# Designing a minibinder against a Spirochaetota anti-sigma factor antagonist

The surface this binder covers is a patch of helices and adjoining loops on an anti-sigma factor antagonist from a Spirochaetota bacterium. The binder is a helical protein of 83 residues. All structures and binding outcomes here are computed, not measured.

Target sequence: MKVEQRINYGYVIYDITGDITYDNFTEIEDAIKDTLPDNFINVVLNIERVPYINSSALGWLVKLMKEVNAKGYHFFLMNVNQEIMGLLKLTNTLQYFKIIPNEQVLVEKEKKKELDKILNEIEEEKQE

Starting binder: SPNIPLDVILRIFEVVALMMAELEEKTKTMTDEGEIRAVMLEILPEYEELYKDEFDPDALELMKKVYDHYYGVMMKQRREAAQ

Folding the sequences together gives this model.
């Protein structure tokens, strides 16, 4: 199992590769807690390459999300596959997670926000 | 689904992990799916009885559903390994 950090459009993204199990979830938890930057509030766990999460790891994922949110961050899951989505629905834990469908959706949303901000600044300057 | 508190849901995950650990240990040398299913069905009522005073009926039903889900995952993985 591998965890890699990157930043895109103000989101801190953790790319996870491999199954998330009791034996390895602490590597994910430590990687995130040790590298959370003070100047970003959006934290994404990208699980595109995670085929399976066992019961113990699912409980720990919920606890991790609560800890990250309690520190003032916004925790997101991204690229949740159908099997994991079904598990979250079955266990009634989906309601606790914010889901980004994929990175293209994230990028398009943030590009639109940038454009709107620039256009608002132009309109405000024209008033005088 | 019923409005089960999150702390109960997290507790259910812990209990299912114990159920799956027992199932996997008891069936690790078995290849007959009927024998494996018989063990799975034997374990479930033991845990339902053990936790009936901690979990209300909705929580016990969720425990059963989560256990059944992970039993299915285990069997899928074993079938793939046998090919």
């Amino acid at each position: 199992m591998k965890v890699e950090q990157r930043i895109n459009y103000g989101y801190v993204i953790y790319d996870i590769t491999g199954d998330i199990t009791y034996d390895n979830f602490t590597e994910i938890e430590d990687a995130i807690k040790d590298t959370l930057p003070d100047n970003f509030i959006n934290v994404v766990l990208n699980i595109e390459r995670v085929p399976y999460i066992n019961s113990s790891a699912l409980g720990w994922l919920v606890k991790l999300m609560k800890e990250v949110n309690a520190k003032g961050y916004h925790f997101f899951l991204m690229n949740v596959n159908q099997e994991i989505m079904g598990l979250l629905k079955l266990t009634n834990t989906l309601q606790y997670f914010k889901i980004i469908p994929n990175e293209q959706v994230l990028v398009e949303k943030e590009k639109k926000k940038e454009l709107d901000k620039i256009l608002n600044e132009i309109e405000e300057e024209k008033q005088e | 689904s019923p409005n089960i508190p999150l702390d109960v849901i997290l507790r259910i995950f812990e209990v299912v992990a114990l159920m799956m650990a027992e199932l996997e240990e008891k069936t690790k040398t078995m290849t007959d799916e009927g024998e494996i299913r018989a063990v799975m069905l034997e374990i479930l009522p033991e845990y339902e009885e053990l936790y009936k005073d901690e979990f209300d009926p909705d929580a016990l039903e969720l425990m059963k559903k989560v256990y059944d889900h992970y039993y299915g995952v285990m069997m899928k993985q074993r079938r793939e390994a046998a090919q």

On the target, a loop containing Y52 and N54 leads into a helix bearing S55, L58, G59, V62 and K63. Alongside lie E83, L87, L90, T91, T93 and Y96. Mutations are always in the binder, and each design is built on the best design so far and compared with it.

## E14M

The starting binder has no reliably predicted position on the target, so E14, in its first helix, has no contacts to describe. Predicted binding with E14M worsens. The mutant cannot be placed reliably either, leaving no structural explanation, and E14 stays.

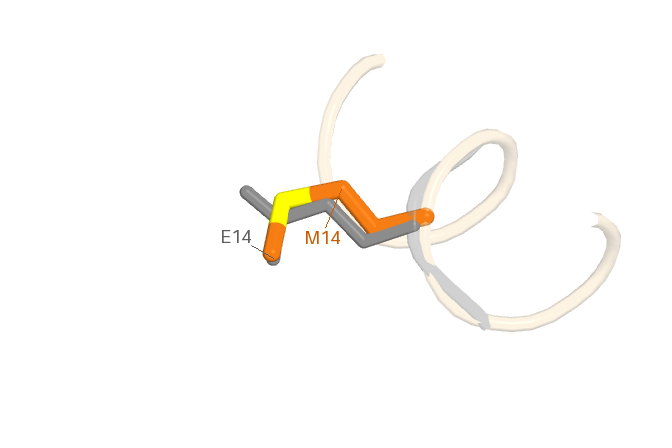
E14M with the old binder laid onto the new pose, the old side chain gray and the new one orange; target residues, blue in other close-ups, are too distant to draw. The close-ups each come from a single predicted structure, whose polar contacts are dashed; some don't hold up in repeat predictions, and the text doesn't count them.

## F13Y

F13, next along the first helix, likewise has no contacts that can be assigned. Here is the prediction for F13Y: binding is up.

A well-defined complex appears. Y13 lies against target L58, G59 and T91 and hydrogen-bonds to T91 and T93, while its backbone bonds to S55. Glycine probably leaves room on the target helix for a ring, and the hydroxyl may help settle it in this design. F13Y is carried forward.

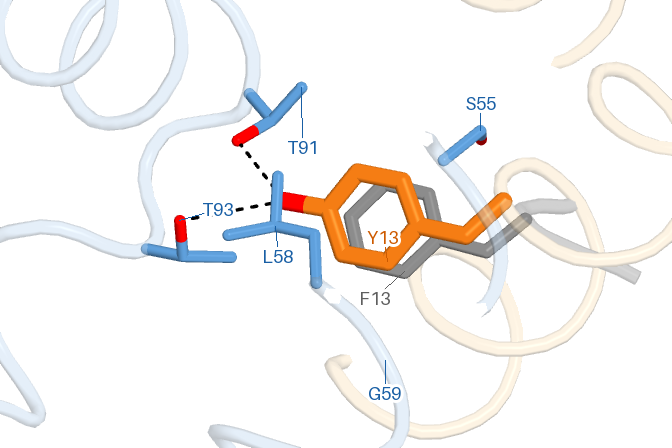
F13Y with target S55, L58, G59, T91 and T93.

## L6I/L10I/Y13H

These positions line one face of the first helix. Binder L6 touches target V62 and Y96, L10 touches G59, V62 and K63, and Y13 makes the contacts just described. In the model, L6I/L10I/Y13H seems to diminish affinity.

I6 adds target K66, which also forms a salt bridge with binder D7, but I10 loses G59. H13 gains hydrogen bonds to S55 and lacks those to T91 and T93, while binder I9 and L62 lose contact with target T91 and L90, respectively. A looser hold on that side may outweigh the gains, though no single mutation can be blamed. None is kept.

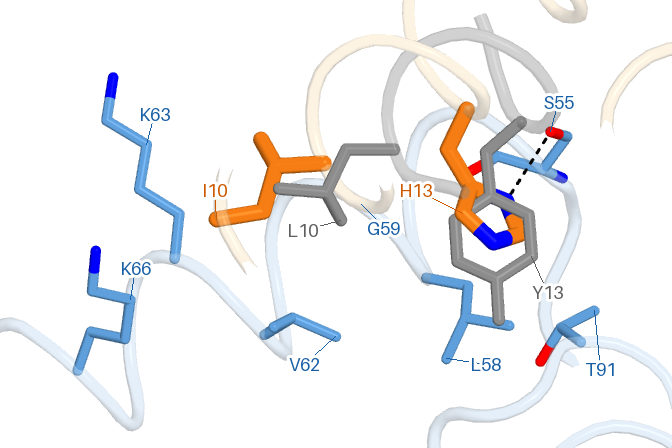
Y13H and L10I with target S55, L58, G59, V62, K63, K66 and T91.

## Y70D

Y70, in the binder's third helix, rests against target Y52, N54, S55 and L87 and hydrogen-bonds to the backbones of I53 and S55. Swapping in Y70D is expected to make a stronger binder.

D70 touches N54 and S55 and hydrogen-bonds to both the backbone and the side chain of S55. That serine begins a helix, where exposed backbone NH groups are natural partners for a short carboxylate, which likely explains the gain. Binder E80 also picks up a hydrogen bond to target Y52, while Y13 loses its bonds to S55 and T93 and L10 leaves G59. Y70D is carried forward.

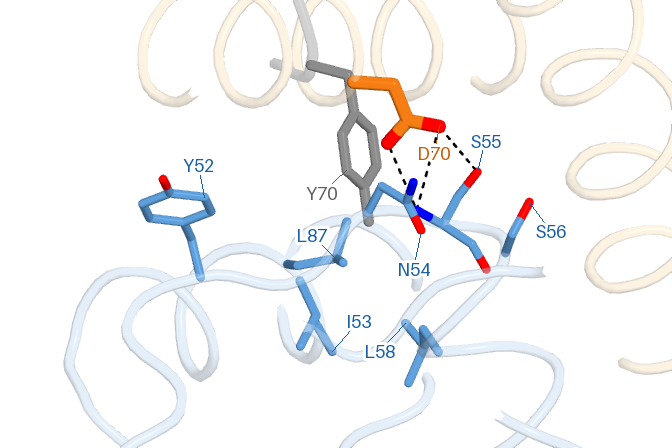
Y70D with target Y52, I53, N54, S55, S56, L58 and L87.

## L10Y

Binder L10 now rests on target V62 alone. With L10Y, computed binding worsens.

The tyrosine reaches K63 as well as V62, but binder L6 loses its own contact with V62. The larger ring may disturb the way the two positions share that valine. L10 stays.

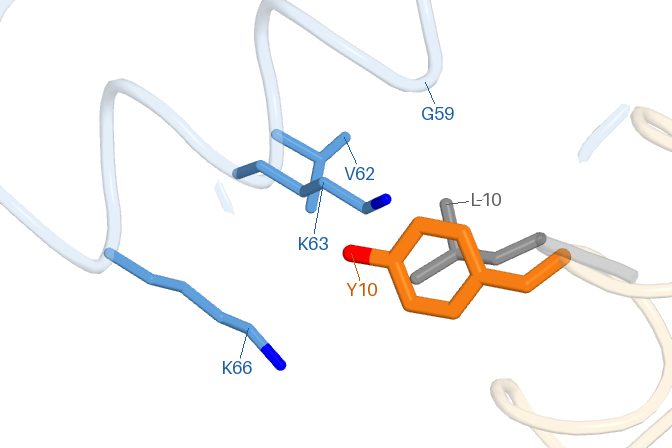
L10Y with target G59, V62, K63 and K66.

## H69L

Binder H69, in the third helix, sits against target L87. The computed call for H69L is that binding is sharply down.

L69 touches both L87 and L90, and binder I9 gains target N92, so the contacts do not explain the drop. The site may prefer a flat ring to a branched side chain, even a more hydrophobic one. H69 stays.

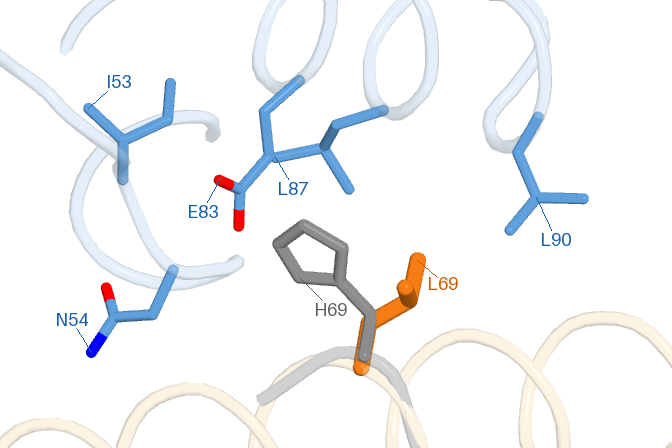
H69L with target I53, N54, E83, L87 and L90.

## I9M

I9, in the binder's first helix, touches target T91 and T93. I9M seems to leave predicted affinity essentially intact.

M9 retains only T93, and the hydrogen bond from binder E80 to target Y52 disappears. The small effect suggests that exact shape matters little at position 9. With no clear gain, I9 stays.

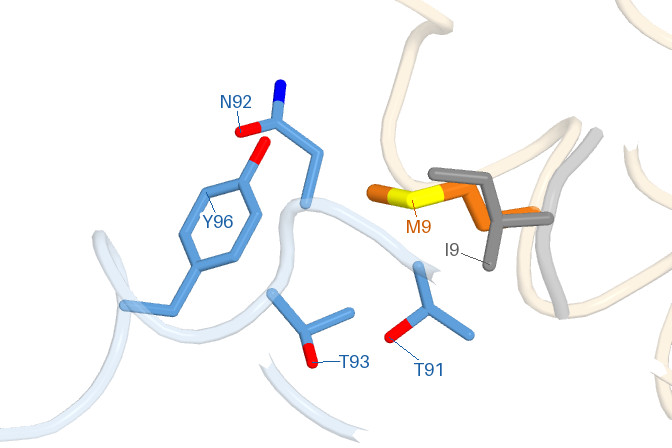
I9M with target T91, N92, T93 and Y96.

## D70L

Binder D70 touches target N54 and hydrogen-bonds to the backbone and side chain of S55. Swapping in D70L is predicted to leave a weaker binder.

Leucine is close to aspartate in size, but its side chain cannot hydrogen-bond, and it only grazes target Y52, S55 and L87. Binder Y13 recovers its bonds to S55 and T93 and L10 returns to G59, while E80 loses its bond to Y52. Those recoveries apparently cannot replace the polar anchor. D70 stays.

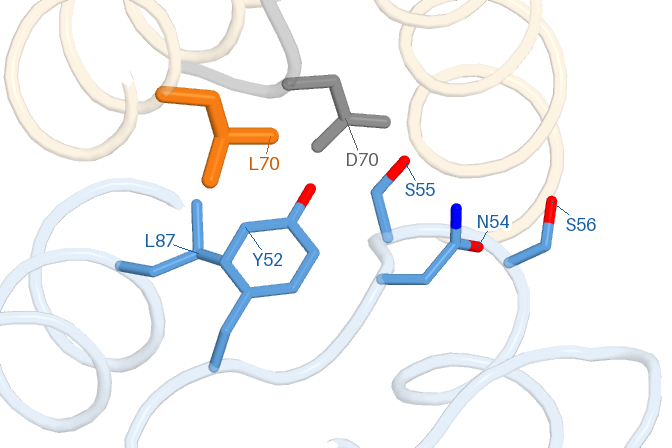
D70L with target Y52, N54, S55, S56 and L87.

## I9E/L62R/D70S

Binder I9 touches target T91 and T93, binder L62 in the third helix touches L90 and T91, and D70 holds S55. Modelled binding with I9E/L62R/D70S worsens greatly.

The complex is no longer predicted with confidence. Two hydrophobic contact residues become charged just as the carboxylate at 70 is removed. Any of these could hurt, and their effects cannot be separated. None is kept.

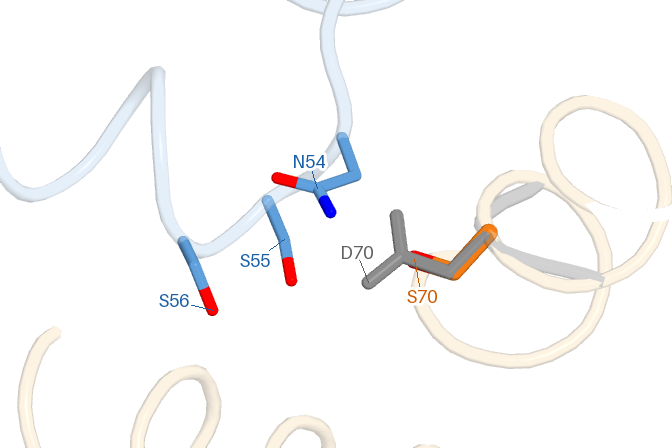
D70S, with the variant laid onto the earlier design's pose, beside target N54, S55 and S56.

## D70E

This mutation adds one methylene to binder D70, which lies against target N54 and bonds to S55. The prediction for D70E is that binding is far down.

E70 keeps the bond to the S55 backbone but loses the one to its side chain. It also bonds to target Y52, which loses its bond to binder E80. Charge alone appears insufficient: the carboxylate probably needs the reach of aspartate to engage S55 fully. D70 stays.

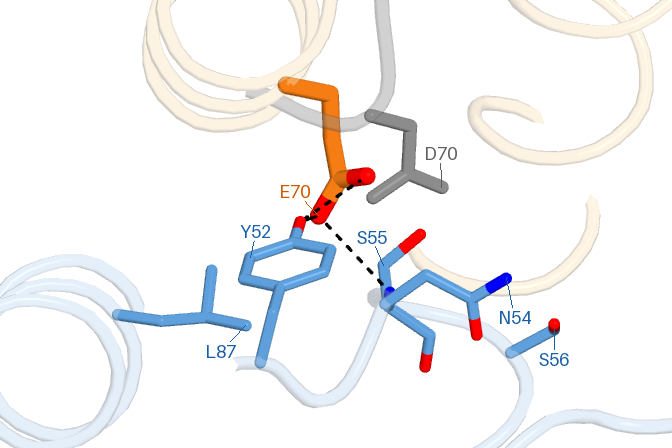
D70E with target Y52, N54, S55, S56 and L87.

## L6I/V16H/V73W

Binder L6 rests on target V62 and Y96. V16, further along the first helix, just brushes S55, and V73 in the third helix touches Y52. L6I/V16H/V73W seems to diminish computed affinity severely.

No dependable placement remains. Replacing two valines with rings may crowd the region around target Y52 and S55, but L6I could also contribute. None is kept.

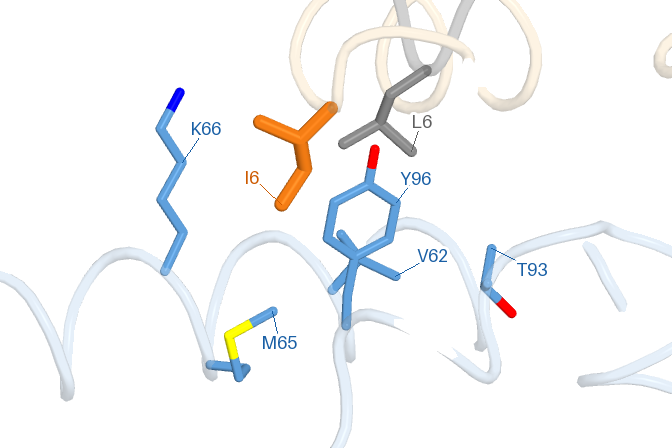
L6I with target V62, M65, K66, T93 and Y96.

## Y13H

Binder Y13 now lies against target S55, L58, G59 and T91 and hydrogen-bonds to T91. Swapping in Y13H alone is expected to leave a much weaker binder.

H13 bonds to the S55 backbone and still touches S55 and L58, but loses G59 and T91. The smaller, more polar ring probably fails to fill the space between the target helices. Y13 stays.

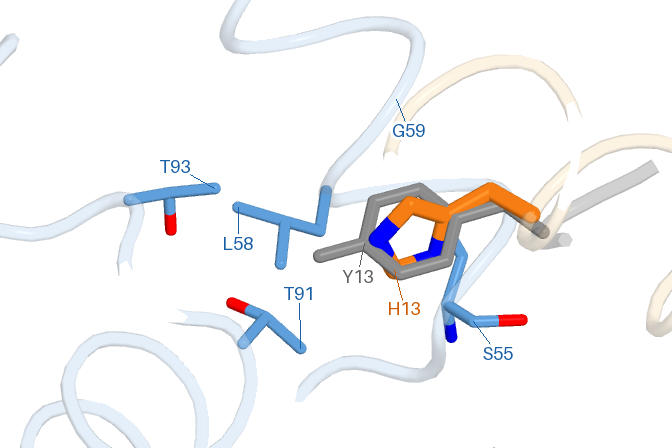
Y13H with target S55, L58, G59, T91 and T93.

## I9V

This mutation shortens binder I9, which contacts target T91 and T93. Predicted binding with I9V holds about level.

V9 makes only glancing contact with the two threonines. Together with I9M, this suggests that close packing here contributes little. I9 stays.

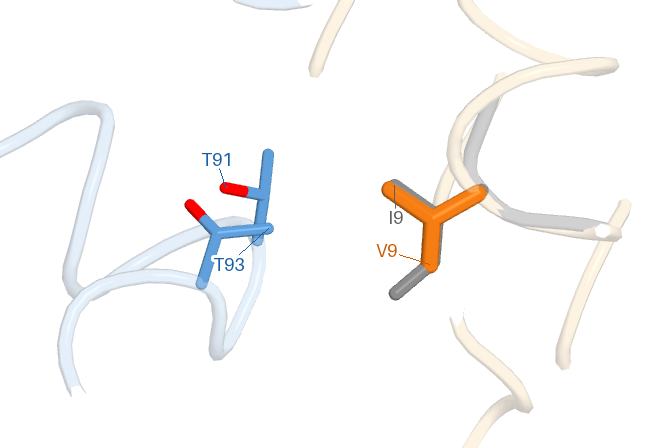
I9V with target T91 and T93.

## H69F

Binder H69 still rests on target L87. For H69F, the modelled call is that binding is up.

F69 keeps L87 and reaches target E83, which binder K76 now touches too. Phenylalanine retains the flat shape of histidine while offering a larger nonpolar face. Since leucine fares so poorly here, the likely preference is for an aromatic ring rather than hydrophobicity alone. H69F is carried forward.

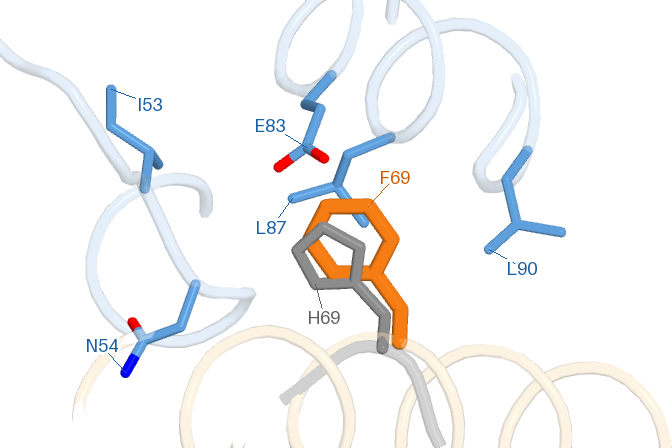
H69F with target I53, N54, E83, L87 and L90.

## K65Q

Binder K65, in the third helix, leans on target L90. K65Q seems to leave modelled affinity about where it is.

Q65 makes the same contact. Both residues can lay methylene groups against leucine, so the positive charge is probably dispensable. K65 stays in the best design so far.

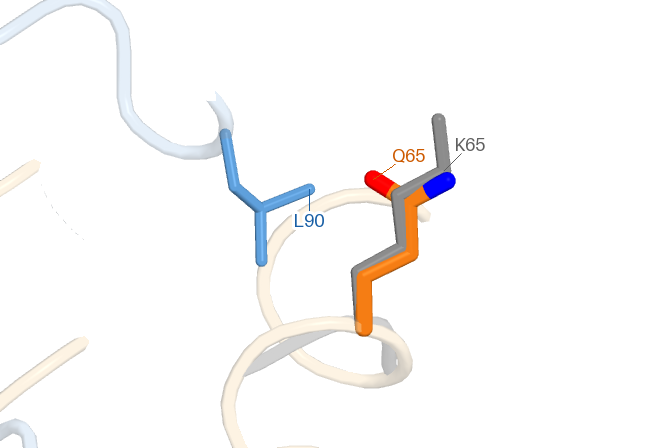
K65Q with target L90.

## Y13F/K65Q/M75I

Binder Y13 touches target S55, L58, G59 and T91 and bonds to T91. K65 touches L90, while M75, also in the third helix, has no consistent target contact. Swapping in Y13F/K65Q/M75I is predicted to make a stronger binder.

F13 covers the same residues without the hydrogen bond, Q65 stays on L90, and I75 makes no lasting contact. Binder I9, L62 and K76 lose packing against target T93, T91 and E83, respectively, so the contacts do not account for the gain. K65Q alone changes little, but the credit cannot be assigned within this combination. The tyrosine hydroxyl, helpful in the starting binder, appears unnecessary in this setting. All three mutations are kept.

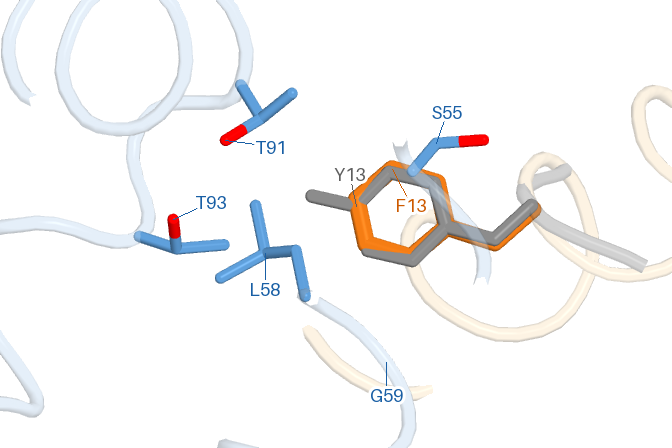
Y13F with target S55, L58, G59, T91 and T93.

## The resulting binder

The best design overall is the start plus K65Q/H69F/Y70D/M75I, with position 13 back to phenylalanine. It has a confidently modelled interface and far better predicted binding than the start.

Final binder: SPNIPLDVILRIFEVVALMMAELEEKTKTMTDEGEIRAVMLEILPEYEELYKDEFDPDALELMKQVYDFDYGVMIKQRREAAQ

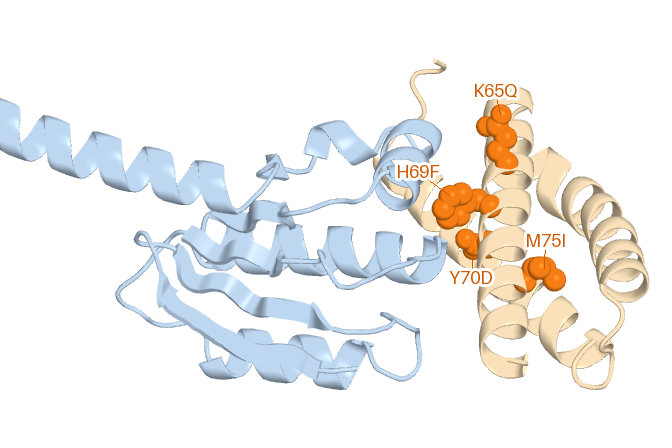
The final complex, with the target pale blue, the binder pale orange and side chains that differ from the start as orange spheres.

## What the target wants

The predictions favor a short polar anchor flanked by aromatic rings. Aspartate at binder position 70 engages both the backbone and side chain of target S55. Position 13 suits phenylalanine or tyrosine lying across target S55, L58, G59 and T91, and position 69 suits phenylalanine against L87.

Around these, the modelled interface uses binder L6 and L10 on target V62, with L6 also on Y96, and binder L62 and Q65 on target L90. Binder K76 forms a salt bridge with target E83 and, along with the hydrogen-bonding E80, lies against Y52. Position 9 tolerates isoleucine, valine or methionine, and position 65 lysine or glutamine.

The predictions disfavor glutamate, leucine or tyrosine at 70, histidine at 13, leucine at 69, tyrosine at 10 and, in the starting binder, methionine at 14. Charges at 9 and 62 and bulky rings at 16 and 73 deserve caution, though they are tested only in combinations.